# Side-chain swaps in a minibinder against ClpS

The target was the ATP-dependent Clp protease adapter protein ClpS.

Target sequence: MSQFDHQHLSDTEEKQELKPPSMYKVIINNDDYTPMDFVIEVLMRFFKMDQERATDTMLQVHYKGKAVCGVYSAEIAETKVVQVNQYARENQHPLLCTMEQE

Starting minibinder: NRRQQRIEQEQQFMIEYIQEYKEKLRRLEEALRNSTSKTEKKRLKIKIKILRRRERLDTGFLMNMMIKNGNSREKLMAIFAALLSQ

Computed backbone of the complex, before any changes:
Amino acid sequence: MSQFDHQHLSDTEEKQELKPPSMYKVIINNDDYTPMDFVIEVLMRFFKMDQERATDTMLQVHYKGKAVCGVYSAEIAETKVVQVNQYARENQHPLLCTMEQE
Amino acid sequence: NRRQQRIEQEQQFMIEYIQEYKEKLRRLEEALRNSTSKTEKKRLKIKIKILRRRERLDTGFLMNMMIKNGNSREKLMAIFAALLSQ
Repeated sequence: MSQFDHQHLSDTEEKQELKPPSMYKVIINNDDYTPMDFVIEVLMRFFKMDQERATDTMLQVHYKGKAVCGVYSAEIAETKVVQVNQYARENQHPLLCTMEQE
Repeated sequence: NRRQQRIEQEQQFMIEYIQEYKEKLRRLEEALRNSTSKTEKKRLKIKIKILRRRERLDTGFLMNMMIKNGNSREKLMAIFAALLSQ
């Protein structure tokens, strides 16, 4: 006489995957009309770059068409984009700041 | 020699910048000559004015930066004059 245990499939815990927080690149894009010194001012003021780093980043914008200025949470990235674009328009420059998910 | 390499790289960047500016200006001036629309002509004249203003500001900024980084003012002035006289 044998007892058959119904083979209970192992308890399957629902896997909860930890999702890393979404991070966003904040990007300055090149154009033909925004002066170099204004781009440097934006980089120093809104992205806390020193003069040397801001100059190198501005040159990257010129040569490569764009540069990443920082990586932030969605809320901070959105704030940076709005502030930079508003500042550029107040100063009559078409400089475009954008964001994209990392 | 790292300083001399940076000086040479900065001079090359200035040369390329002025060449790029001259080509952009040439294209806008050609488009202006070929345009038959008064609205488009006005838009092109504004673009040319803005491009020339940007070049003046950028040239001043670049010369000051390059002099601060050790370039000879006399040599930079000669390079700039030669490029614009073409």

All structures and binding outcomes described here were computed, not measured.

## K24R/K47R/L57A

The first variant, K24R/K47R/L57A, was predicted to bind far more weakly than the starting design, which served as the reference. Binder K24, on helix 1, had formed a salt bridge with target D32. On helix 2, K47 had grazed target Y33 and L57 had rested against target P35. The variant could not be placed reliably on ClpS. Arginine preserves charge whereas alanine removes most of leucine's nonpolar surface, making L57A a plausible but unproven cause.

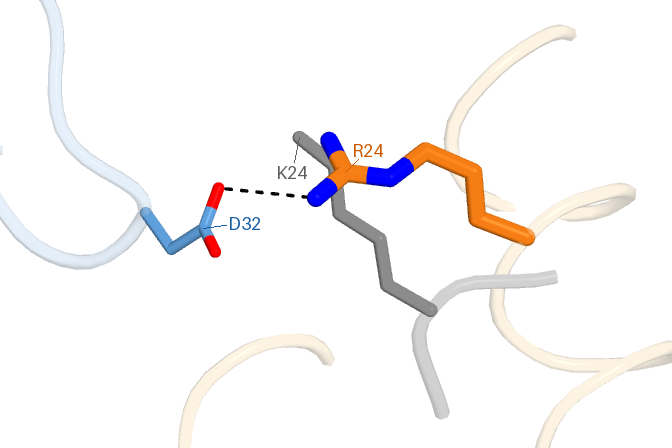
Binder swap K24R beside target D32, with the old side chain gray, the new one orange and the target's residues blue. Throughout, dashed lines are the polar contacts of just the one model drawn; a bond that most other predictions lack is treated as absent in the text.

## E16G/L62V

Predicted binding was far worse with E16G/L62V. In the reference, E16 on helix 1 brushed target Y63, and L62 on helix 2 lay against target M36. No dependable complex emerged for the variant. Glycine may have loosened the helix, and the shorter valine may have fallen short of the methionine.

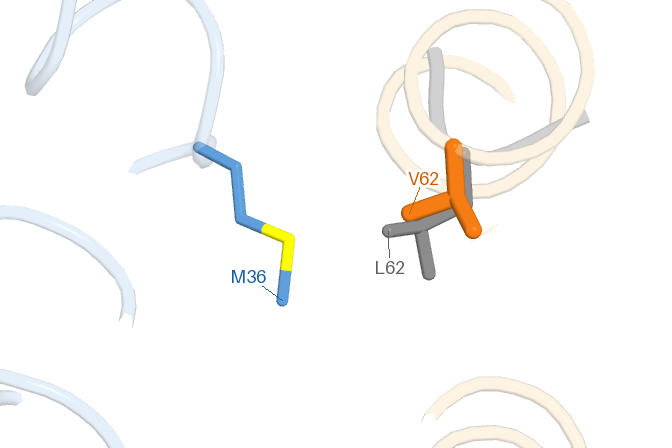
Binder swap L62V beside target M36.

## L28V/K47I/R54Y

The variant L28V/K47I/R54Y was predicted to bind much more weakly. Binder L28 and K47 had only skimmed target Y33, but R54 on helix 2 had stretched along that target loop, hydrogen-bonding to the backbone of D31, D32 and T34. A rigid tyrosine cannot reproduce arginine's spread of hydrogen-bond donors. That loss was a likely contributor, although the new complex was too uncertain to interpret.

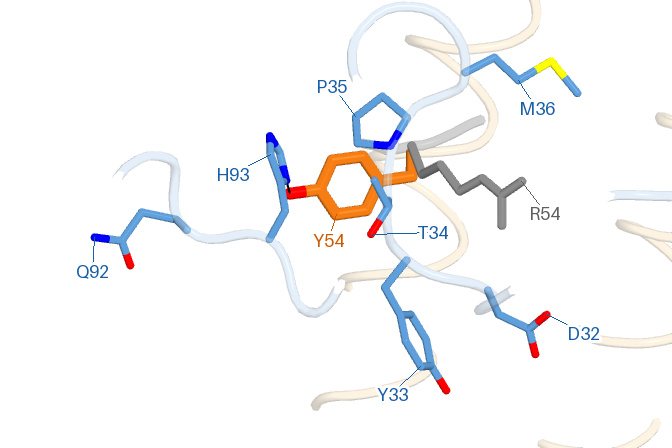
Binder swap R54Y with target D32 through M36, Q92 and H93.

## K47A/M66F

With K47A/M66F, both on helix 2, the design was predicted to bind worse. A47 gave up the faint contact with target Y33, while F66 reached target L59 from a position that had lacked a steady partner. Binder R6 gained a salt bridge to target E52, and E16 settled against target Y63. However, binder K24, R54 and L57 lost packing with target D32, T34 and P35, respectively. The gains apparently did not repay the looser hold on that loop.

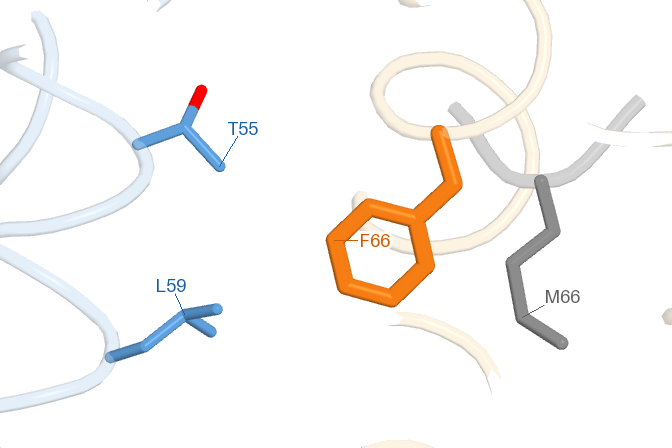
Binder swap M66F with target T55 and L59.

## F13Q/K47Q/L62F

Much weaker binding was predicted for F13Q/K47Q/L62F. The ring of F13, on helix 1, had nestled among target M36, L59, H62 and Y63, while binder L62 met target M36 and K47 lay at the edge of target Y33. The variant's placement was unreliable. A polar glutamine may have suited the largely nonpolar site at position 13 poorly, or F62 may have crowded the methionine.

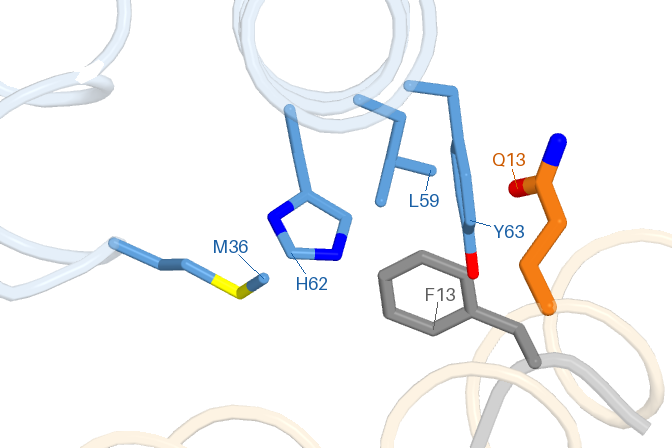
Binder swap F13Q among target M36, L59, H62 and Y63.

## E20L/D58P

The pair E20L/D58P was predicted to bind far worse. Binder E20 on helix 1 had hydrogen-bonded to target H62, and D58 on helix 2 to the backbone of target M36. Neither new side chain can make such a bond, and proline also tends to disrupt helices. Either effect could explain why no convincing complex was found.

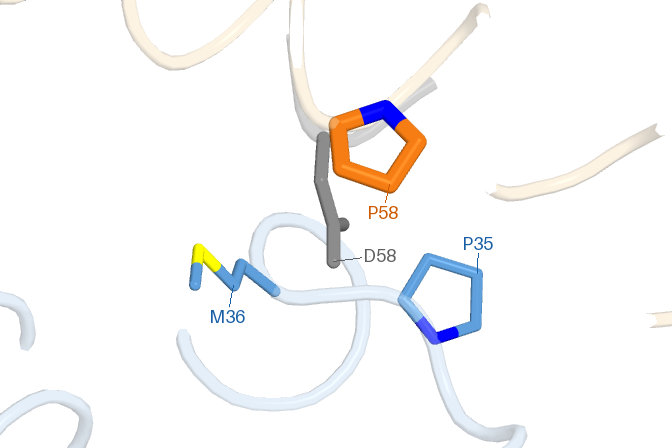
Binder swap D58P, superimposed on the earlier design's pose, with target P35 and M36.

## E8Q/F13L/R54K

The variant E8Q/F13L/R54K was predicted to bind far more tightly and replaced the starting design as the reference. Position 8 on helix 1 had no lasting target contact before or after. L13 gave up phenylalanine's contacts with target M36, L59 and H62, but stayed against Y63 and gained a backbone hydrogen bond to it. K54 still lay along target D32, Y33 and T34, now hydrogen-bonding only to the T34 backbone. Binder L51 also came to rest on target Y33.

The smaller side chains may have let the helices seat more comfortably, although no swap could be credited alone. A longer list of contacts at one position evidently did not guarantee a better prediction.

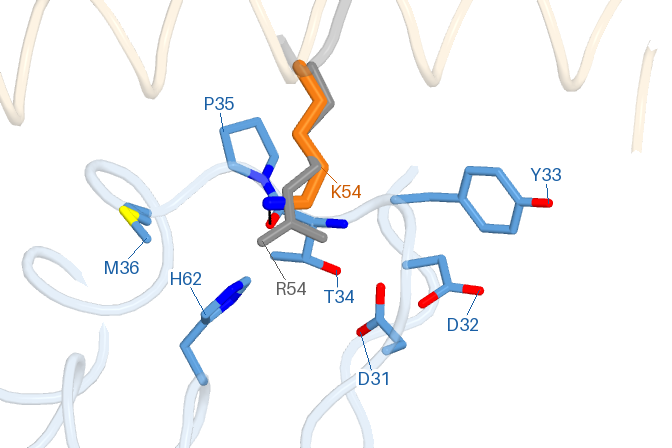
Binder swap R54K with target D31 through M36 and H62.

## K24E/L57I/D58V

Against the new reference, K24E/L57I/D58V was predicted to bind much more weakly. K24E put a negative charge where lysine had paired with target D32, and D58V removed the carboxylate that had bonded to the target M36 backbone. L57I reshaped the side chain covering target P35. With no trustworthy placement for the variant, charge repulsion and the missing hydrogen bond remained reasonable inferences.

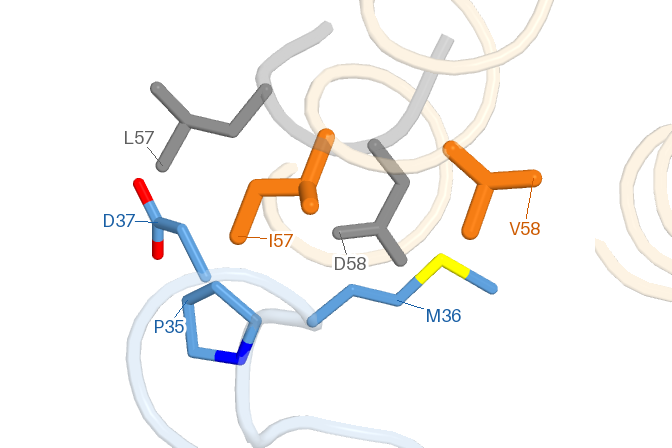
Binder swaps D58V and L57I, overlaid on the earlier design's pose, with target P35, M36 and D37.

## K47F/K54S/D58L

Far worse binding was predicted for K47F/K54S/D58L. In the reference, binder K47 now leaned on target Y33, while K54 and D58 held the target backbone at T34 and M36. Serine was probably too short to replace lysine, and leucine's side chain offered no hydrogen bond. The variant's own contacts could not be established.

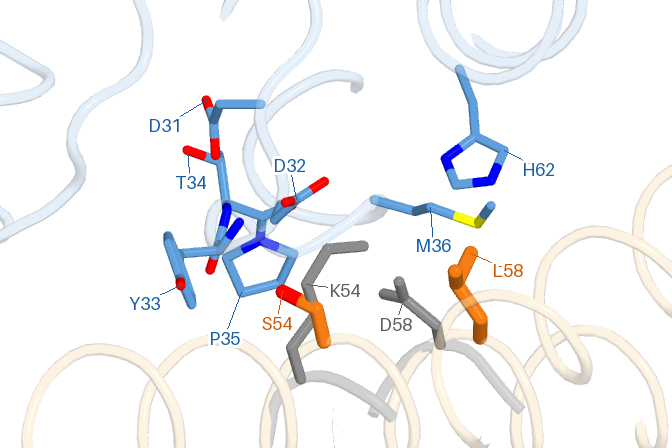
Binder swaps K54S and D58L, overlaid on the earlier design's pose, with target D31 through M36 and H62.

## E20R/I50A

The design carrying E20R/I50A was predicted to bind more weakly. R20 lost glutamate's hydrogen bond to target H62 and found no stable substitute. On helix 2, A50 still met target Y33, but neighboring L51 no longer did. Thinner nonpolar cover over the tyrosine may have mattered, as may the charge reversal beside the histidine.

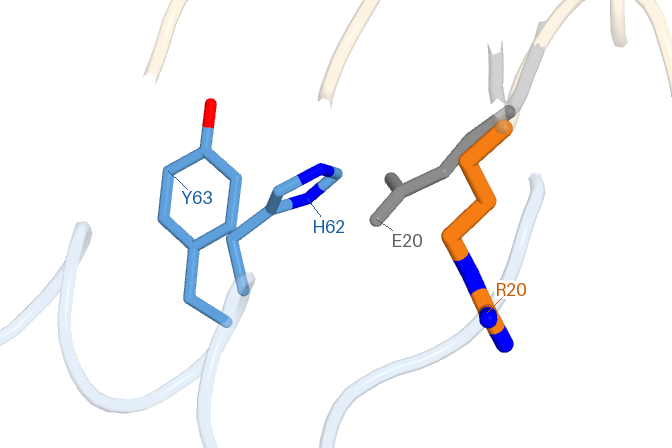
Binder swap E20R with target H62 and Y63.

## L13V/E16I

On helix 1, L13V/E16I gave a variant predicted to bind far more weakly. V13 retained both the packing and the backbone hydrogen bond with target Y63, and I16 engaged that ring more fully than glutamate had. These contacts did not explain the result. One possibility was that two beta-branched side chains, which fit helices less readily, strained this segment.

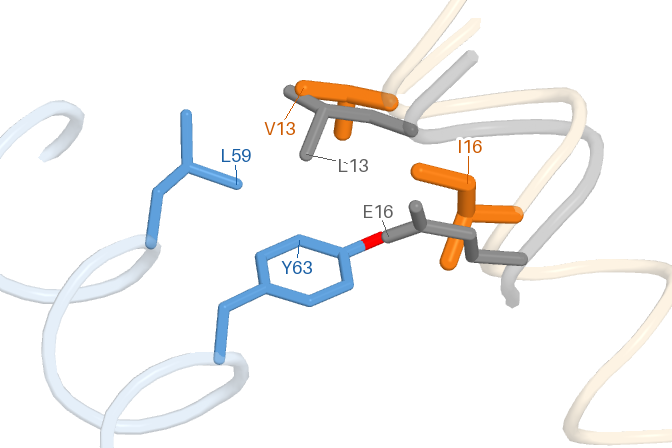
Binder swaps L13V and E16I with target L59 and Y63.

## L28R/L51I

The variant L28R/L51I was predicted to bind about as well as the reference and was not carried forward. Where L28 on helix 1 had merely brushed target Y33, arginine hydrogen-bonded to it and formed a salt bridge with target D32. I51 preserved leucine's contact with the same tyrosine. The cost of desolvating and ordering arginine, or a poorer fit of isoleucine, may have offset the new bonds.

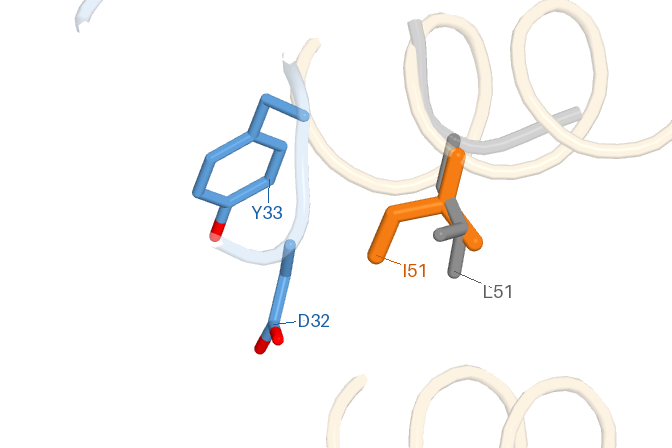
Binder swap L51I with target D32 and Y33.

## E20D/F61L

Tighter binding was predicted for E20D/F61L, which became the reference. The shorter D20 lost the hydrogen bond to target H62 and scarcely reached it. On helix 2, F61 had contacted target M36, I40, T55 and M58, whereas L61 met M36, D37 and I40. The bond to histidine was therefore dispensable in this setting. Leucine perhaps fitted this helical surface better than a rigid ring, but the swaps were not tested separately.

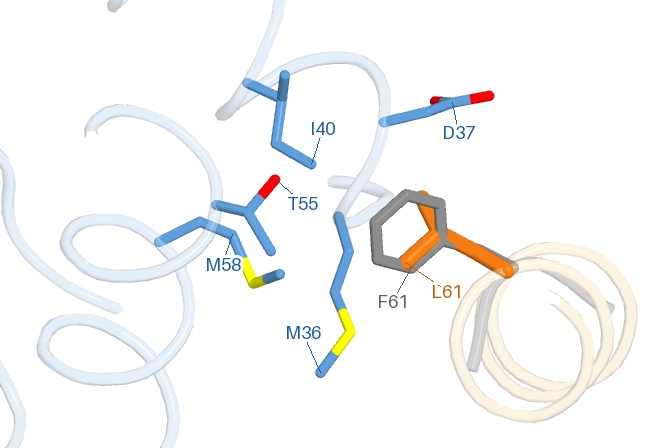
Binder swap F61L with target M36, D37, I40, T55 and M58.

## I46R/M66F

With I46R/M66F, the design was predicted to bind better, and both swaps were kept. Neither helix 2 position touched the target consistently before or after, but binder M65 gained a contact with target T55. The effect was presumably indirect, perhaps a small shift of the helix. M66F had earlier accompanied a worse prediction, with a different partner swap and background, so phenylalanine could not be called favorable in itself.

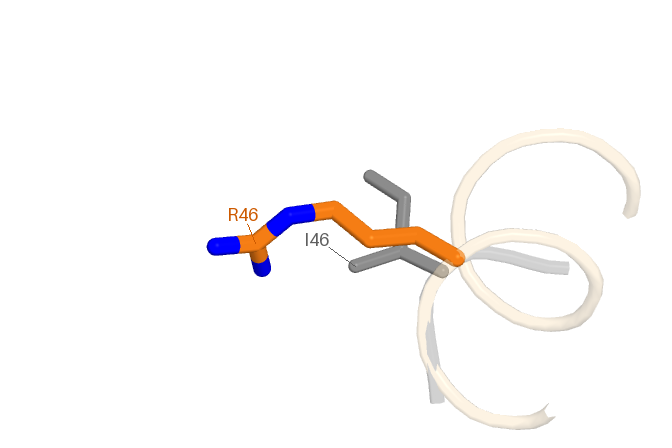
Binder swap I46R, with no target residue near enough to be drawn.

## L13I/K24E/D58T

The combination L13I/K24E/D58T was predicted to bind far worse. The original residues had supplied the backbone hydrogen bond to target Y63, the salt bridge to target D32 and the bond to the target M36 backbone. The variant had no reliable binding geometry. Charge reversal was again a suspect, though beta-branching at position 13 and threonine in place of a carboxylate could also have contributed.

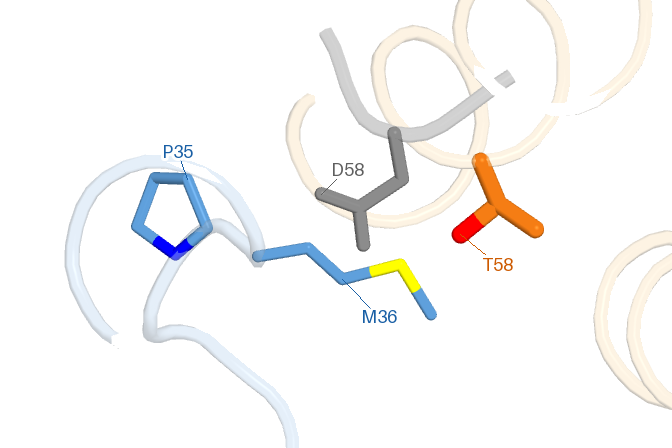
Binder swap D58T, superimposed on the earlier design's pose, with target P35 and M36.

## K24Q/K47H/L61F

For K24Q/K47H/L61F, predicted binding was much weaker. Neutral Q24 lost the salt bridge and only grazed target D32, although H47 hydrogen-bonded to that aspartate and stayed against target Y33. Binder L61 had contacted only target D37 in this reference, and F61 added target I40. Meanwhile, binder L51 lost its packing with target Y33. The added contacts seemingly could not compensate for these losses on the loop.

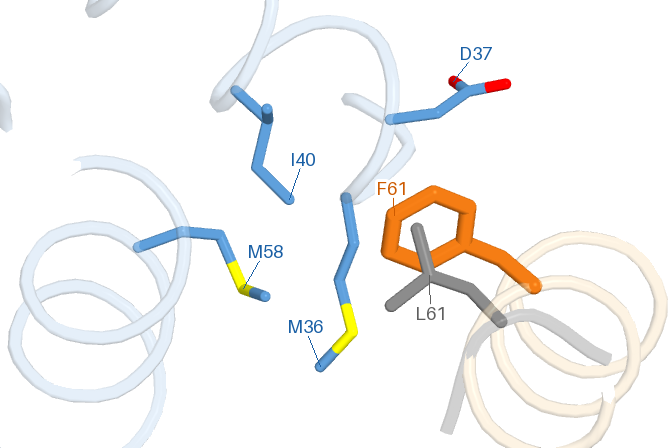
Binder swap L61F with target M36, D37, I40 and M58.

## The final design: E8Q/F13L/E20D/I46R/R54K/F61L/M66F

The best design combined E8Q/F13L/R54K, E20D/F61L and I46R/M66F. It was predicted to bind far more tightly than the starting minibinder, and its interface was modelled with confidence.

Final sequence: NRRQQRIQQEQQLMIEYIQDYKEKLRRLEEALRNSTSKTEKKRLKRKIKILRRKERLDTGLLMNMFIKNGNSREKLMAIFAALLSQ

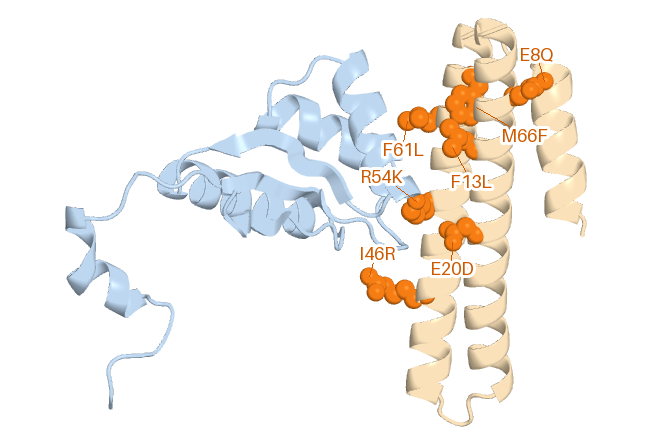
The whole final complex, with the target pale blue, the binder pale orange and the side chains that differ from the start as orange spheres.

## What ClpS wants from a binder

The predictions favored a firm hold on the target stretch from D32 to M36. Its polar anchors were binder K24, a positive charge against target D32; K54, a long donor reaching the target T34 backbone; and D58, a short acceptor for the target M36 backbone. Around them, binder K47, I50 and L51 covered target Y33, L57 covered target P35, and Y17 and L62 met target M36.

Beyond that stretch, the favored designs carried leucine at position 13, against target Y63, and at position 61, against target D37. Binder Y17 also lay against target H62, and M65 reached target T55.

The predictions argued against replacing binder K24 or D58, trimming the nonpolar cover of the loop, or putting glycine or proline into the helices. Beta-branched residues at position 13 also appeared only in much weaker predictions. Because every variant combined swaps, these preferences remained inferences. Extra contacts alone were a poor guide, and they did not pay when existing contacts with the target loop were lost.